Side chain swaps in a minibinder against POP5

The target is ribonuclease P/MRP protein subunit POP5 from Eremoneura: MVRIKNRYIAVQIVPYTPTNTLRINDHTLSKCLLQNVEKYHGVYGLGLIENGFRVKYCNDRTKTAIIRCLHRGQKFISSVLPLITLIGDVRAKFRTLYIGATIIQCNKFIIKHQKQFLDKAMGQMASAKERQDLFKRVMEFDMDR

The starting binder, 63 residues long: QSSSSAKKIILSIALALLAIIIRLVKKNDDDDEEFQDKIMKMFGEVINIILDVIESSSSDDDD

Structure prediction before any mutation:
Amino acid sequence: MVRIKNRYIAVQIVPYTPTNTLRINDHTLSKCLLQNVEKYHGVYGLGLIENGFRVKYCNDRTKTAIIRCLHRGQKFISSVLPLITLIGDVRAKFRTLYIGATIIQCNKFIIKHQKQFLDKAMGQMASAKERQDLFKRVMEFDMDR
Amino acid sequence: QSSSSAKKIILSIALALLAIIIRLVKKNDDDDEEFQDKIMKMFGEVINIILDVIESSSSDDDD
Repeated sequence: MVRIKNRYIAVQIVPYTPTNTLRINDHTLSKCLLQNVEKYHGVYGLGLIENGFRVKYCNDRTKTAIIRCLHRGQKFISSVLPLITLIGDVRAKFRTLYIGATIIQCNKFIIKHQKQFLDKAMGQMASAKERQDLFKRVMEFDMDR
Repeated sequence: QSSSSAKKIILSIALALLAIIIRLVKKNDDDDEEFQDKIMKMFGEVINIILDVIESSSSDDDD
């Protein structure tokens, strides 16, 4: 019993200095990752990961993303992520948050992570206590009965 | 000041949509990866709308 085995890597992108100039999208991240895999692992490594490689999720506001690769290609991505210090022309690094075998589990992780980001952003608004209460009620609304 | 009222309405709608989207992600299985991709694109857009409203409220402190 053999299935195509994927790996999903959830990452946080962290600019070295606080800046508004870092822009990320599927293309920017794909280019950055593939170029760095070629840099450190040569065209051999690049050739092994191009199939099955995809940025599945990318949010420029929260600087989070999900990268899919084949299981056999994960080591090339994982070994490169800590070595990256530039995304485009901006000094930034990747922080691996979660690695999983299913897109649903990785999506659930990202949702939890970004809900915490929203809670922090909402909590910094002194006049937003009622918005925080509304947010909490909506996010905890139980429709699974 | 009508801008402030519109922001409250947008925030309420966006939060309701976010709750629905989260339920859709949790309800589906791994076999429908294309559907999961579409849901997550909507999730990201709704998150960004909520953040835009939050940041706009913080930066638009009128006297």

The site combines the target's strand residues Y8, K56, Y57, N59 and R68, a loop carrying R61, and a largely helical stretch from I103 onward. The binder's second helix runs across all of these, while its first helix lies against target residues such as I111, K115 and L134. All structures and binding effects here come from computation, and none has been measured. Each trial applies its swaps to the parent sequence, meaning the best design so far.

Trial 1. F43K with N48K is predicted to make binding far weaker. In the parent sequence, F43 on the second helix sits against the target's Y57, I111 and Q114, while N48 hydrogen bonds to target N59 and touches R61. The variant cannot be placed on the target reliably. Plausibly, one lysine puts charge into a greasy patch and the other is repelled by R61, but their effects can't be separated. Neither is kept.

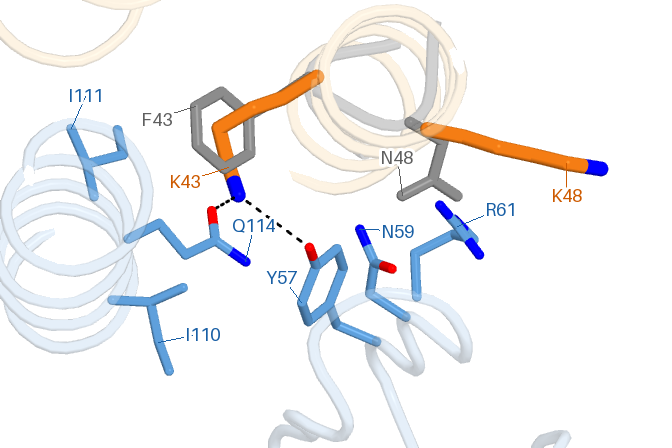
F43K and N48K, with old side chains in gray, new ones in orange, and target residues including Y57, N59, R61 and I111 in blue. These views use one predicted model apiece and draw its polar contacts as dashes; the discussion ignores those that don't recur across predictions.

Trial 2. After D29Y and L51N, modelled binding deteriorates. The binder's L51 rests on the target's R61, F117 and L118. Asparagine stays with R61, adding a backbone hydrogen bond, but leaves the hydrophobic pair. That seems a likelier cost than the loop swap, where D29 only brushes target I104 and tyrosine finds no lasting partner. The parent sequence stands.

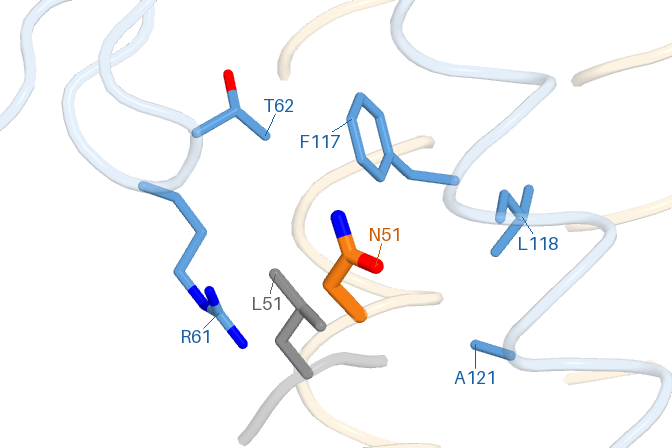
L51N beside target R61, F117 and L118.

Trial 3. The variant with S12M, R23I and D29V is expected to bind about as tightly as the parent sequence. On the first helix, M12 settles onto target L134, and I23 touches target F141 as arginine does. V29 makes no lasting contact, while the binder's K8 gains a salt bridge to target E130. The added contacts bring no net benefit, and the swaps are not carried forward.

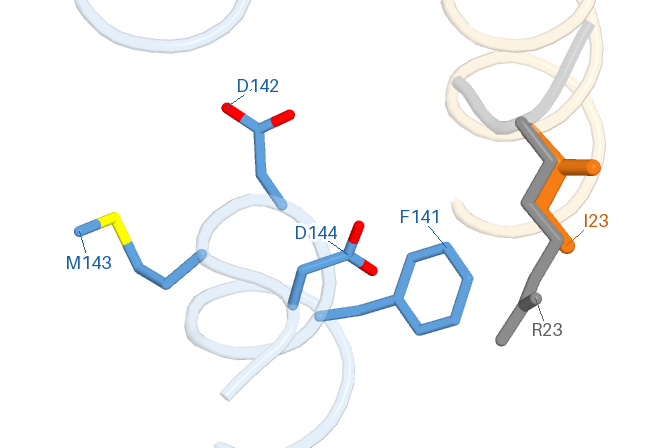
R23I near target F141, D142 and M143.

Trial 4. Compared with the parent sequence, the binder carrying L18F and N48Q shows a predicted loss of affinity. Phenylalanine reaches the target's K115 and L118, where leucine only grazes L118. Glutamine at 48 still touches target R61 but loses the hydrogen bond to N59, perhaps because the extra methylene misplaces its amide. The binder's I54 also slips off target A121. Both swaps are dropped.

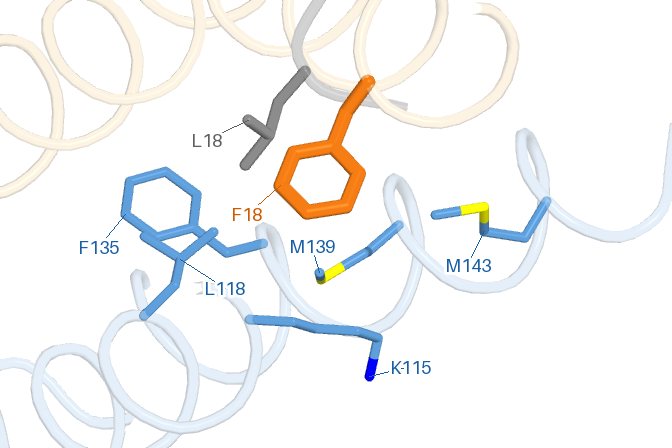
L18F among target K115, L118 and F135.

Trial 5. E33D plus N48S makes computed binding weaker. The binder's E33 forms salt bridges with target K56 and R68 and a hydrogen bond with Y8. Aspartate has the same charge but apparently too little reach, and the binder's neighbouring D32 takes over those partners. Since S48 preserves the contacts with target N59 and R61, the shortened acid is the likelier culprit. The parent sequence is unchanged.

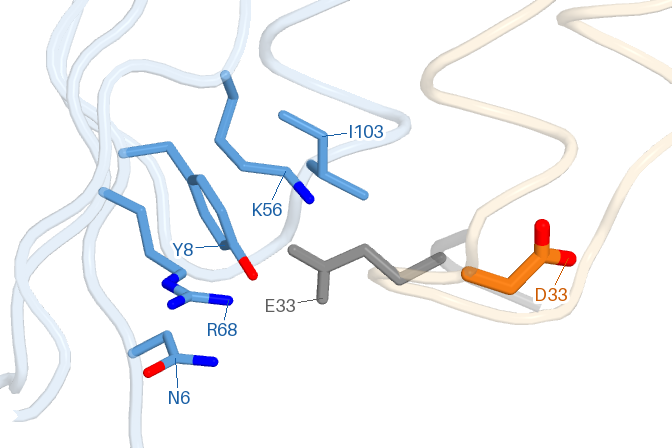
E33D with target Y8, K56, R68 and I103.

Trial 6. With A16K, R23K and M40E, predicted binding deteriorates sharply. The binder's M40 nestles among target Y57, N107, I110 and I111. Glutamate gains a salt bridge to K56 and a hydrogen bond to N107 but leaves the isoleucines, and the binder shifts. Meanwhile K23 loses target F141, and K16 only skims target R145. The new polar bonds seem a poor trade for hydrophobic packing, and the set is discarded.

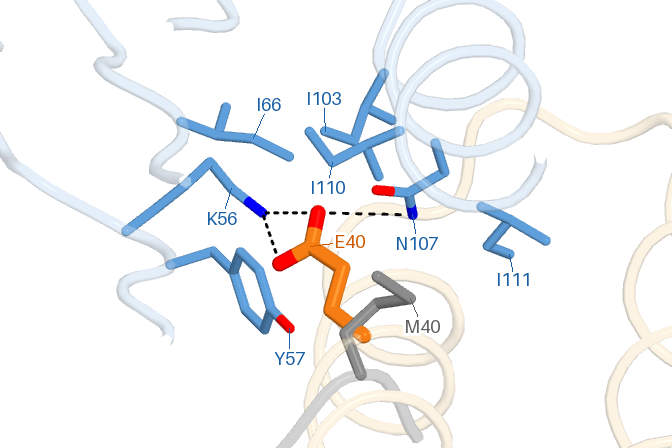
M40E with target K56, Y57, N107, I110 and I111.

Trial 7. The L15A, L18H and R23G variant is expected to bind less tightly than the parent sequence. On the first helix, A15 gives up leucine's contacts with target L134 and F135 for R137 and V138. H18 also meets V138, and G23 loses target F141. Reduced hydrophobic bulk and glycine's tendency to destabilize helices could both contribute. None is retained.

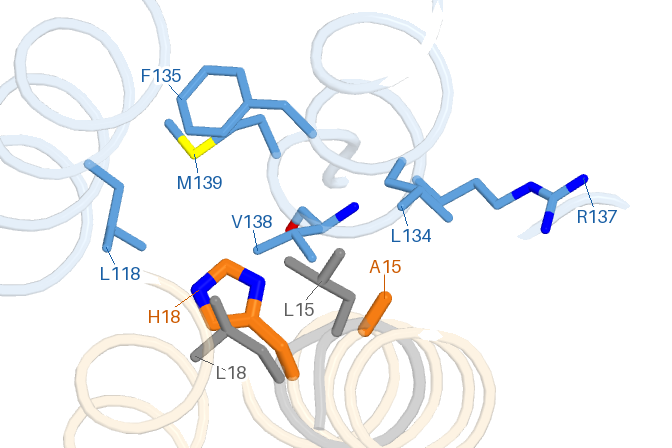
L15A and L18H near target L118, L134, F135 and V138.

Trial 8. The binder carrying S12Y, M40V and I54W shows a loss of modelled affinity. Y12 lies on target L134, and W54 leaves target A121 while extending to A128, R131 and Q132. The short, branched V40 no longer reaches target I110 or I111. Tryptophan's wider footprint may fail to compensate for that, or may be a liability itself. The parent sequence stays.

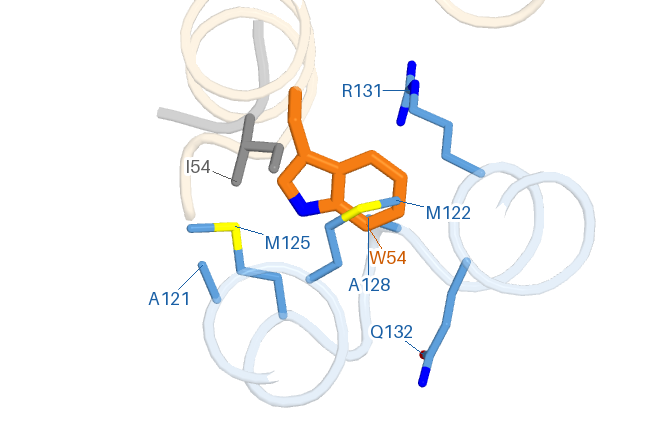
I54W among target A121, M122, M125, R131 and Q132.

Trial 9. N28Y together with I54Y is predicted to weaken binding. Loop position 28 grazes target I104 either way, and Y54 touches the same target residues as isoleucine: A121, M122 and M125. The local contacts therefore don't explain the result. Farther away, the binder's F43 loses target Y57, which could mean that a bulky ring at 54 disturbs the seating of the helix. Both swaps are left behind.

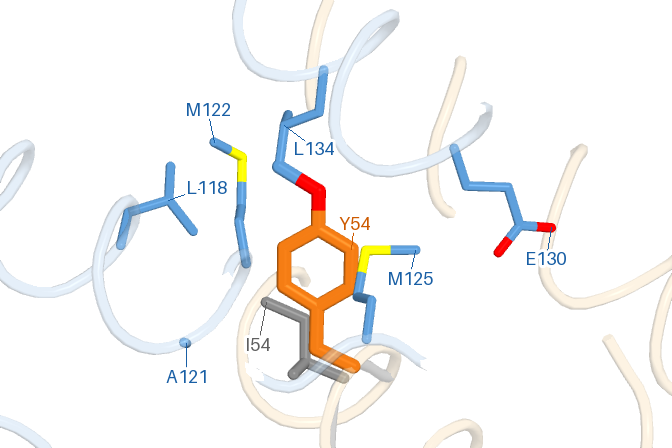
I54Y beside target A121, M122 and M125.

Trial 10. After L15R, A16K and M40P, computed binding declines. R15 loses leucine's packing on target L134 and F135, and K16 has no steady partner. P40 stays near target Y57 and N107 and reaches I66, but gives up I110 and I111, and the binder moves. Proline lacks the backbone NH that a helix relies on, so distortion may add to the lost packing. Nothing carries forward.

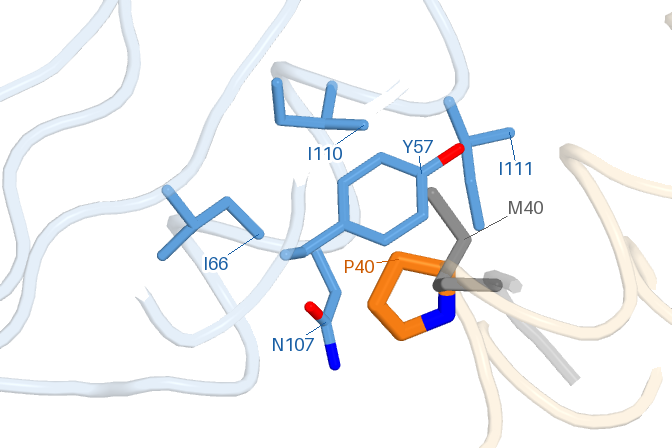
M40P with target Y57, I66, N107, I110 and I111.

Trial 11. The variant with L11H and R23M is expected to hold the target less tightly than the parent sequence. Position 11 moves from target R131 to L134, M23 keeps target F141, and the binder's I22 picks up target M143. These contacts offer no clear explanation, though histidine may be too polar to replace leucine here. The pair is set aside.

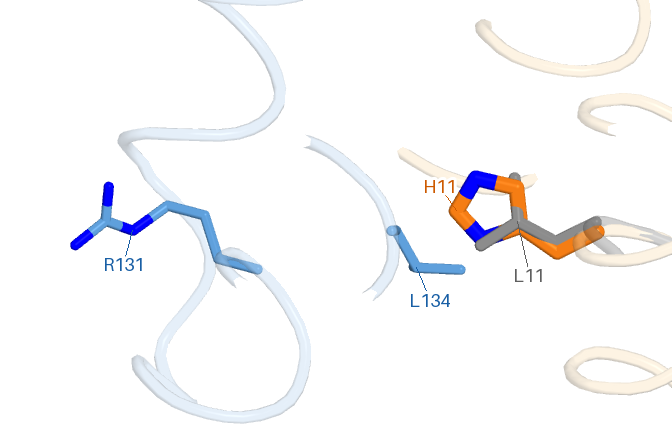
L11H near target R131 and L134.

Trial 12. Relative to the parent sequence, D29K, D37N and M40S bring a predicted loss of affinity. Neutralizing the binder's D37 removes its salt bridge to target K56. S40 hydrogen bonds to target N107 but falls short of I110 and I111, while position 29 still only brushes target I104. The binder shifts, and its F43 comes off target Y57 and Q114. Lost charge pairing and lost packing are both plausible causes, and the swaps are dropped.

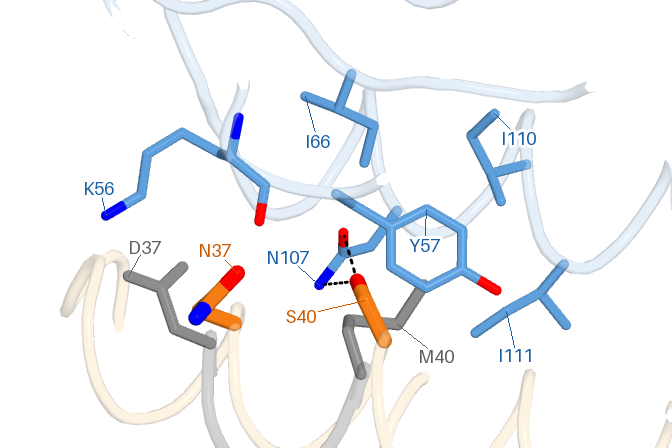
M40S and D37N with target K56, Y57, N107 and I110.

Trial 13. S12A with D30E makes essentially no difference to modelled binding. Alanine gives up serine's faint touch on target L134, and the longer E30 in the binder's loop now leans on target I104. These look like peripheral positions that tolerate conservative changes. The parent sequence is retained.

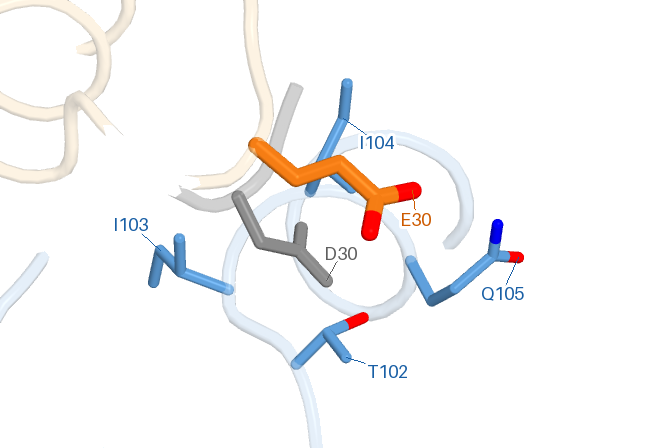
D30E beside target T102, I103 and I104.

Trial 14. Following D30T, Q36K and M40A, predicted binding falls steeply. In the parent sequence, Q36 lies against target I103 and I104 and hydrogen bonds to N107, a helical turn from M40, whereas D30 hardly engages. The variant has no dependable bound arrangement to inspect. A reasonable inference is that changing 36 and 40 together strips adjacent supports from the second helix. None of it is kept.

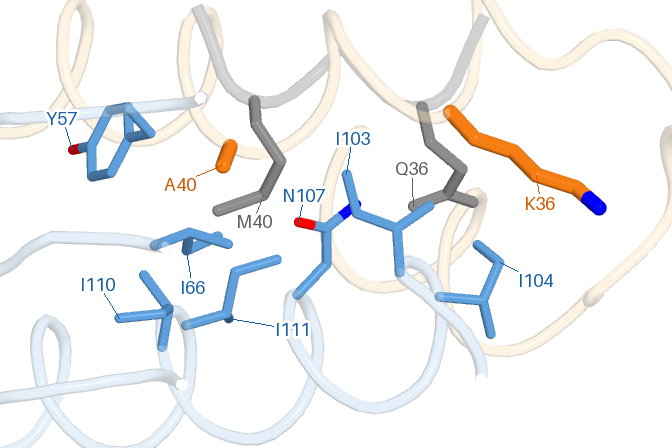
Q36K and M40A with target Y57, I103, I104, N107 and I111.

Trial 15. The S57I and S58I variant is expected to bind more tightly than the parent sequence. The serines, near the end of the second helix, offer little: S57 grazes target M125 and S58 has no stable contact. Both isoleucines press against M125, and I58 also meets target Q124. Elsewhere, the binder's L11 gains target M125, L15 gains L118 and I47 gains Q114, while the binder's I50 and L51 release L118. Covering the target's methionine with nonpolar side chains probably helps, though neither swap is tested alone. Both enter the parent sequence.

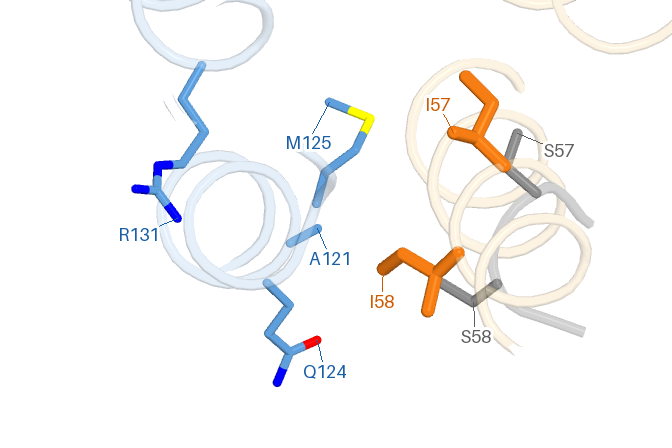
S57I and S58I near target A121, Q124 and M125.

Trial 16. Against this new parent sequence, the binder carrying N28S and I58K shows no real change in computed affinity. S28 skims target I104 as asparagine does. K58 still lies along target Q124 and M125 and adds a hydrogen bond to Q124. Lysine's hydrocarbon stem can presumably stand in for isoleucine, so 58 need not be strictly hydrophobic. The parent sequence keeps N28 and I58.

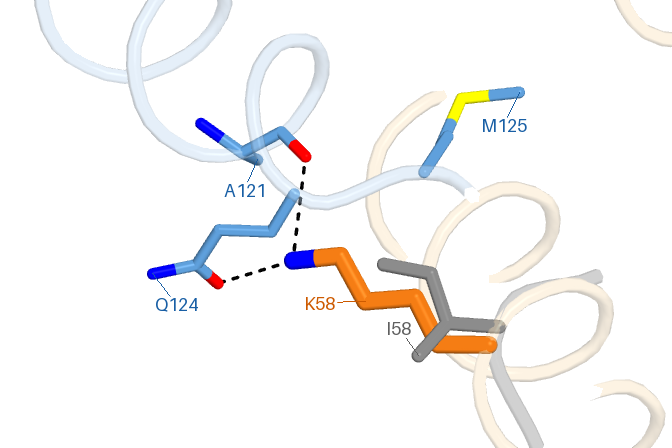
I58K beside target A121, Q124 and M125.

Trial 17. Q36I, G44I and L51D are predicted to make binding much weaker. No trustworthy complex emerges, so the reasoning rests on the parent sequence. Isoleucine at 36 cannot reproduce glutamine's side chain hydrogen bond to target N107. G44 lies close to target Y57 and N59, where there may be no room for a branched side chain. Aspartate at 51 could pair with target R61 in principle, but removes leucine's nonpolar surface. All are discarded.

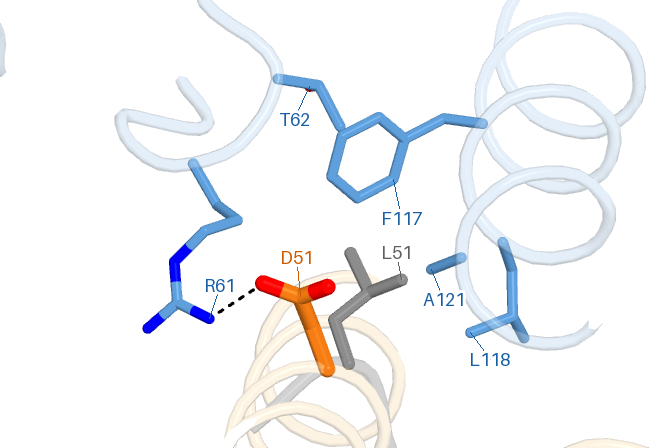
L51D among target R61, T62, F117 and L118.

Trial 18. After E33M, M40L and I54V, modelled binding deteriorates severely. M33 touches target I103 but loses the salt bridges to K56 and R68 and the hydrogen bond to Y8. The other swaps look conservative, yet L40 loses target I111 and V54 loses target M122. Removing the charged anchor is probably a major cost, with thinner packing adding to it. The parent sequence stands.

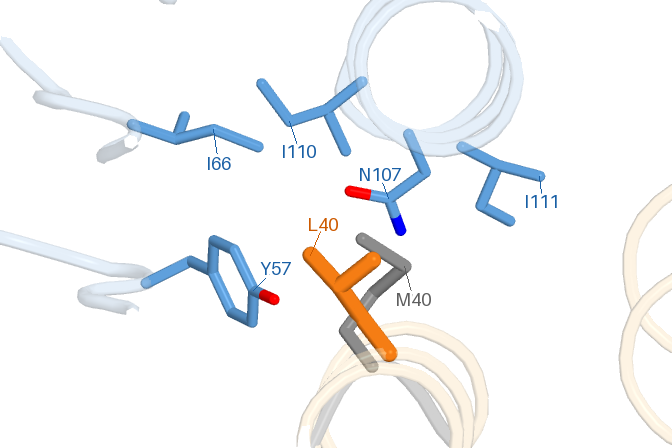
M40L with target Y57, N107, I110 and I111.

Trial 19. The variant with I39L, F43Y and I47L is expected to bind more tightly than the parent sequence. Y43 keeps the ring against target Y57 and I111 and now hydrogen bonds to Q114. L47 touches Q114 as isoleucine does, and position 39 stays out of contact. The binder's K8 ends up near target K129, a potentially repulsive pairing. Tyrosine's new bond is the most visible explanation, but leucine also favors helices more than isoleucine does, so the gain belongs to the set. All are kept.

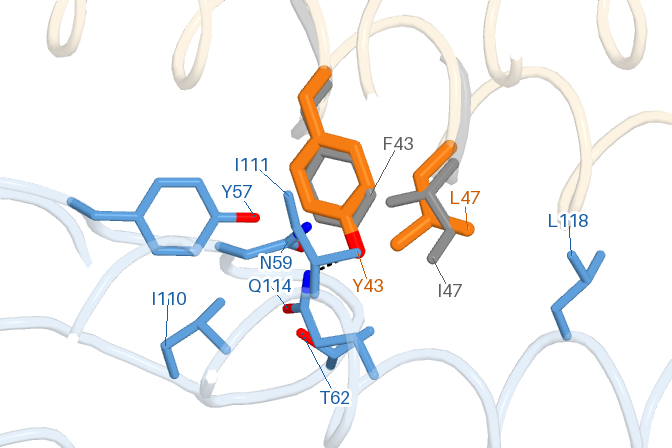
F43Y and I47L with target Y57, I111, Q114 and L118.

The best design overall combines I39L, F43Y, I47L, S57I and S58I, and is predicted to bind better than the start, with a confidently modelled interface: QSSSSAKKIILSIALALLAIIIRLVKKNDDDDEEFQDKLMKMYGEVLNIILDVIESIISDDDD

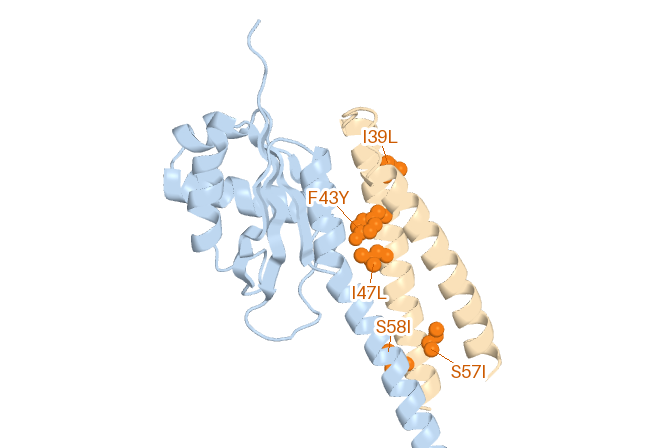
The whole final complex, with the target in pale blue, the binder in pale orange, and side chains that differ from the start as orange spheres.

The predictions favor a binder whose second helix carries most of the interface. At its centre, they favor methionine at 40, reaching across target Y57, N107, I110 and I111. Every variant replacing it fares worse, although each also carries other swaps. Next to it they favor an aromatic ring at 43, with tyrosine able to bond to target Q114, accompanied by leucines at 39 and 47.

The favored polar residues are glutamate at 33 for target Y8, K56 and R68, glutamine at 36 for target N107, aspartate at 37 for target K56, and asparagine at 48 for target N59. The binder's D52 and E55 pair with target R61, though neither is varied. Toward the helix end, the predictions favor leucine at 51 and isoleucines at 54, 57 and 58, covering the target from F117 to M125, with lysine tolerated at 58. On the first helix, they favor keeping the leucines at 11 and 15.

The changes to avoid, as far as these combined swaps reveal, are shortening or neutralizing the acid at 33, putting charged or small residues into the hydrophobic centre at 40 and 43, making 51 polar, placing large aromatics at 54, and introducing proline or glycine into the helices. Extra contacts at binder positions 12 and 30 bring no predicted gain.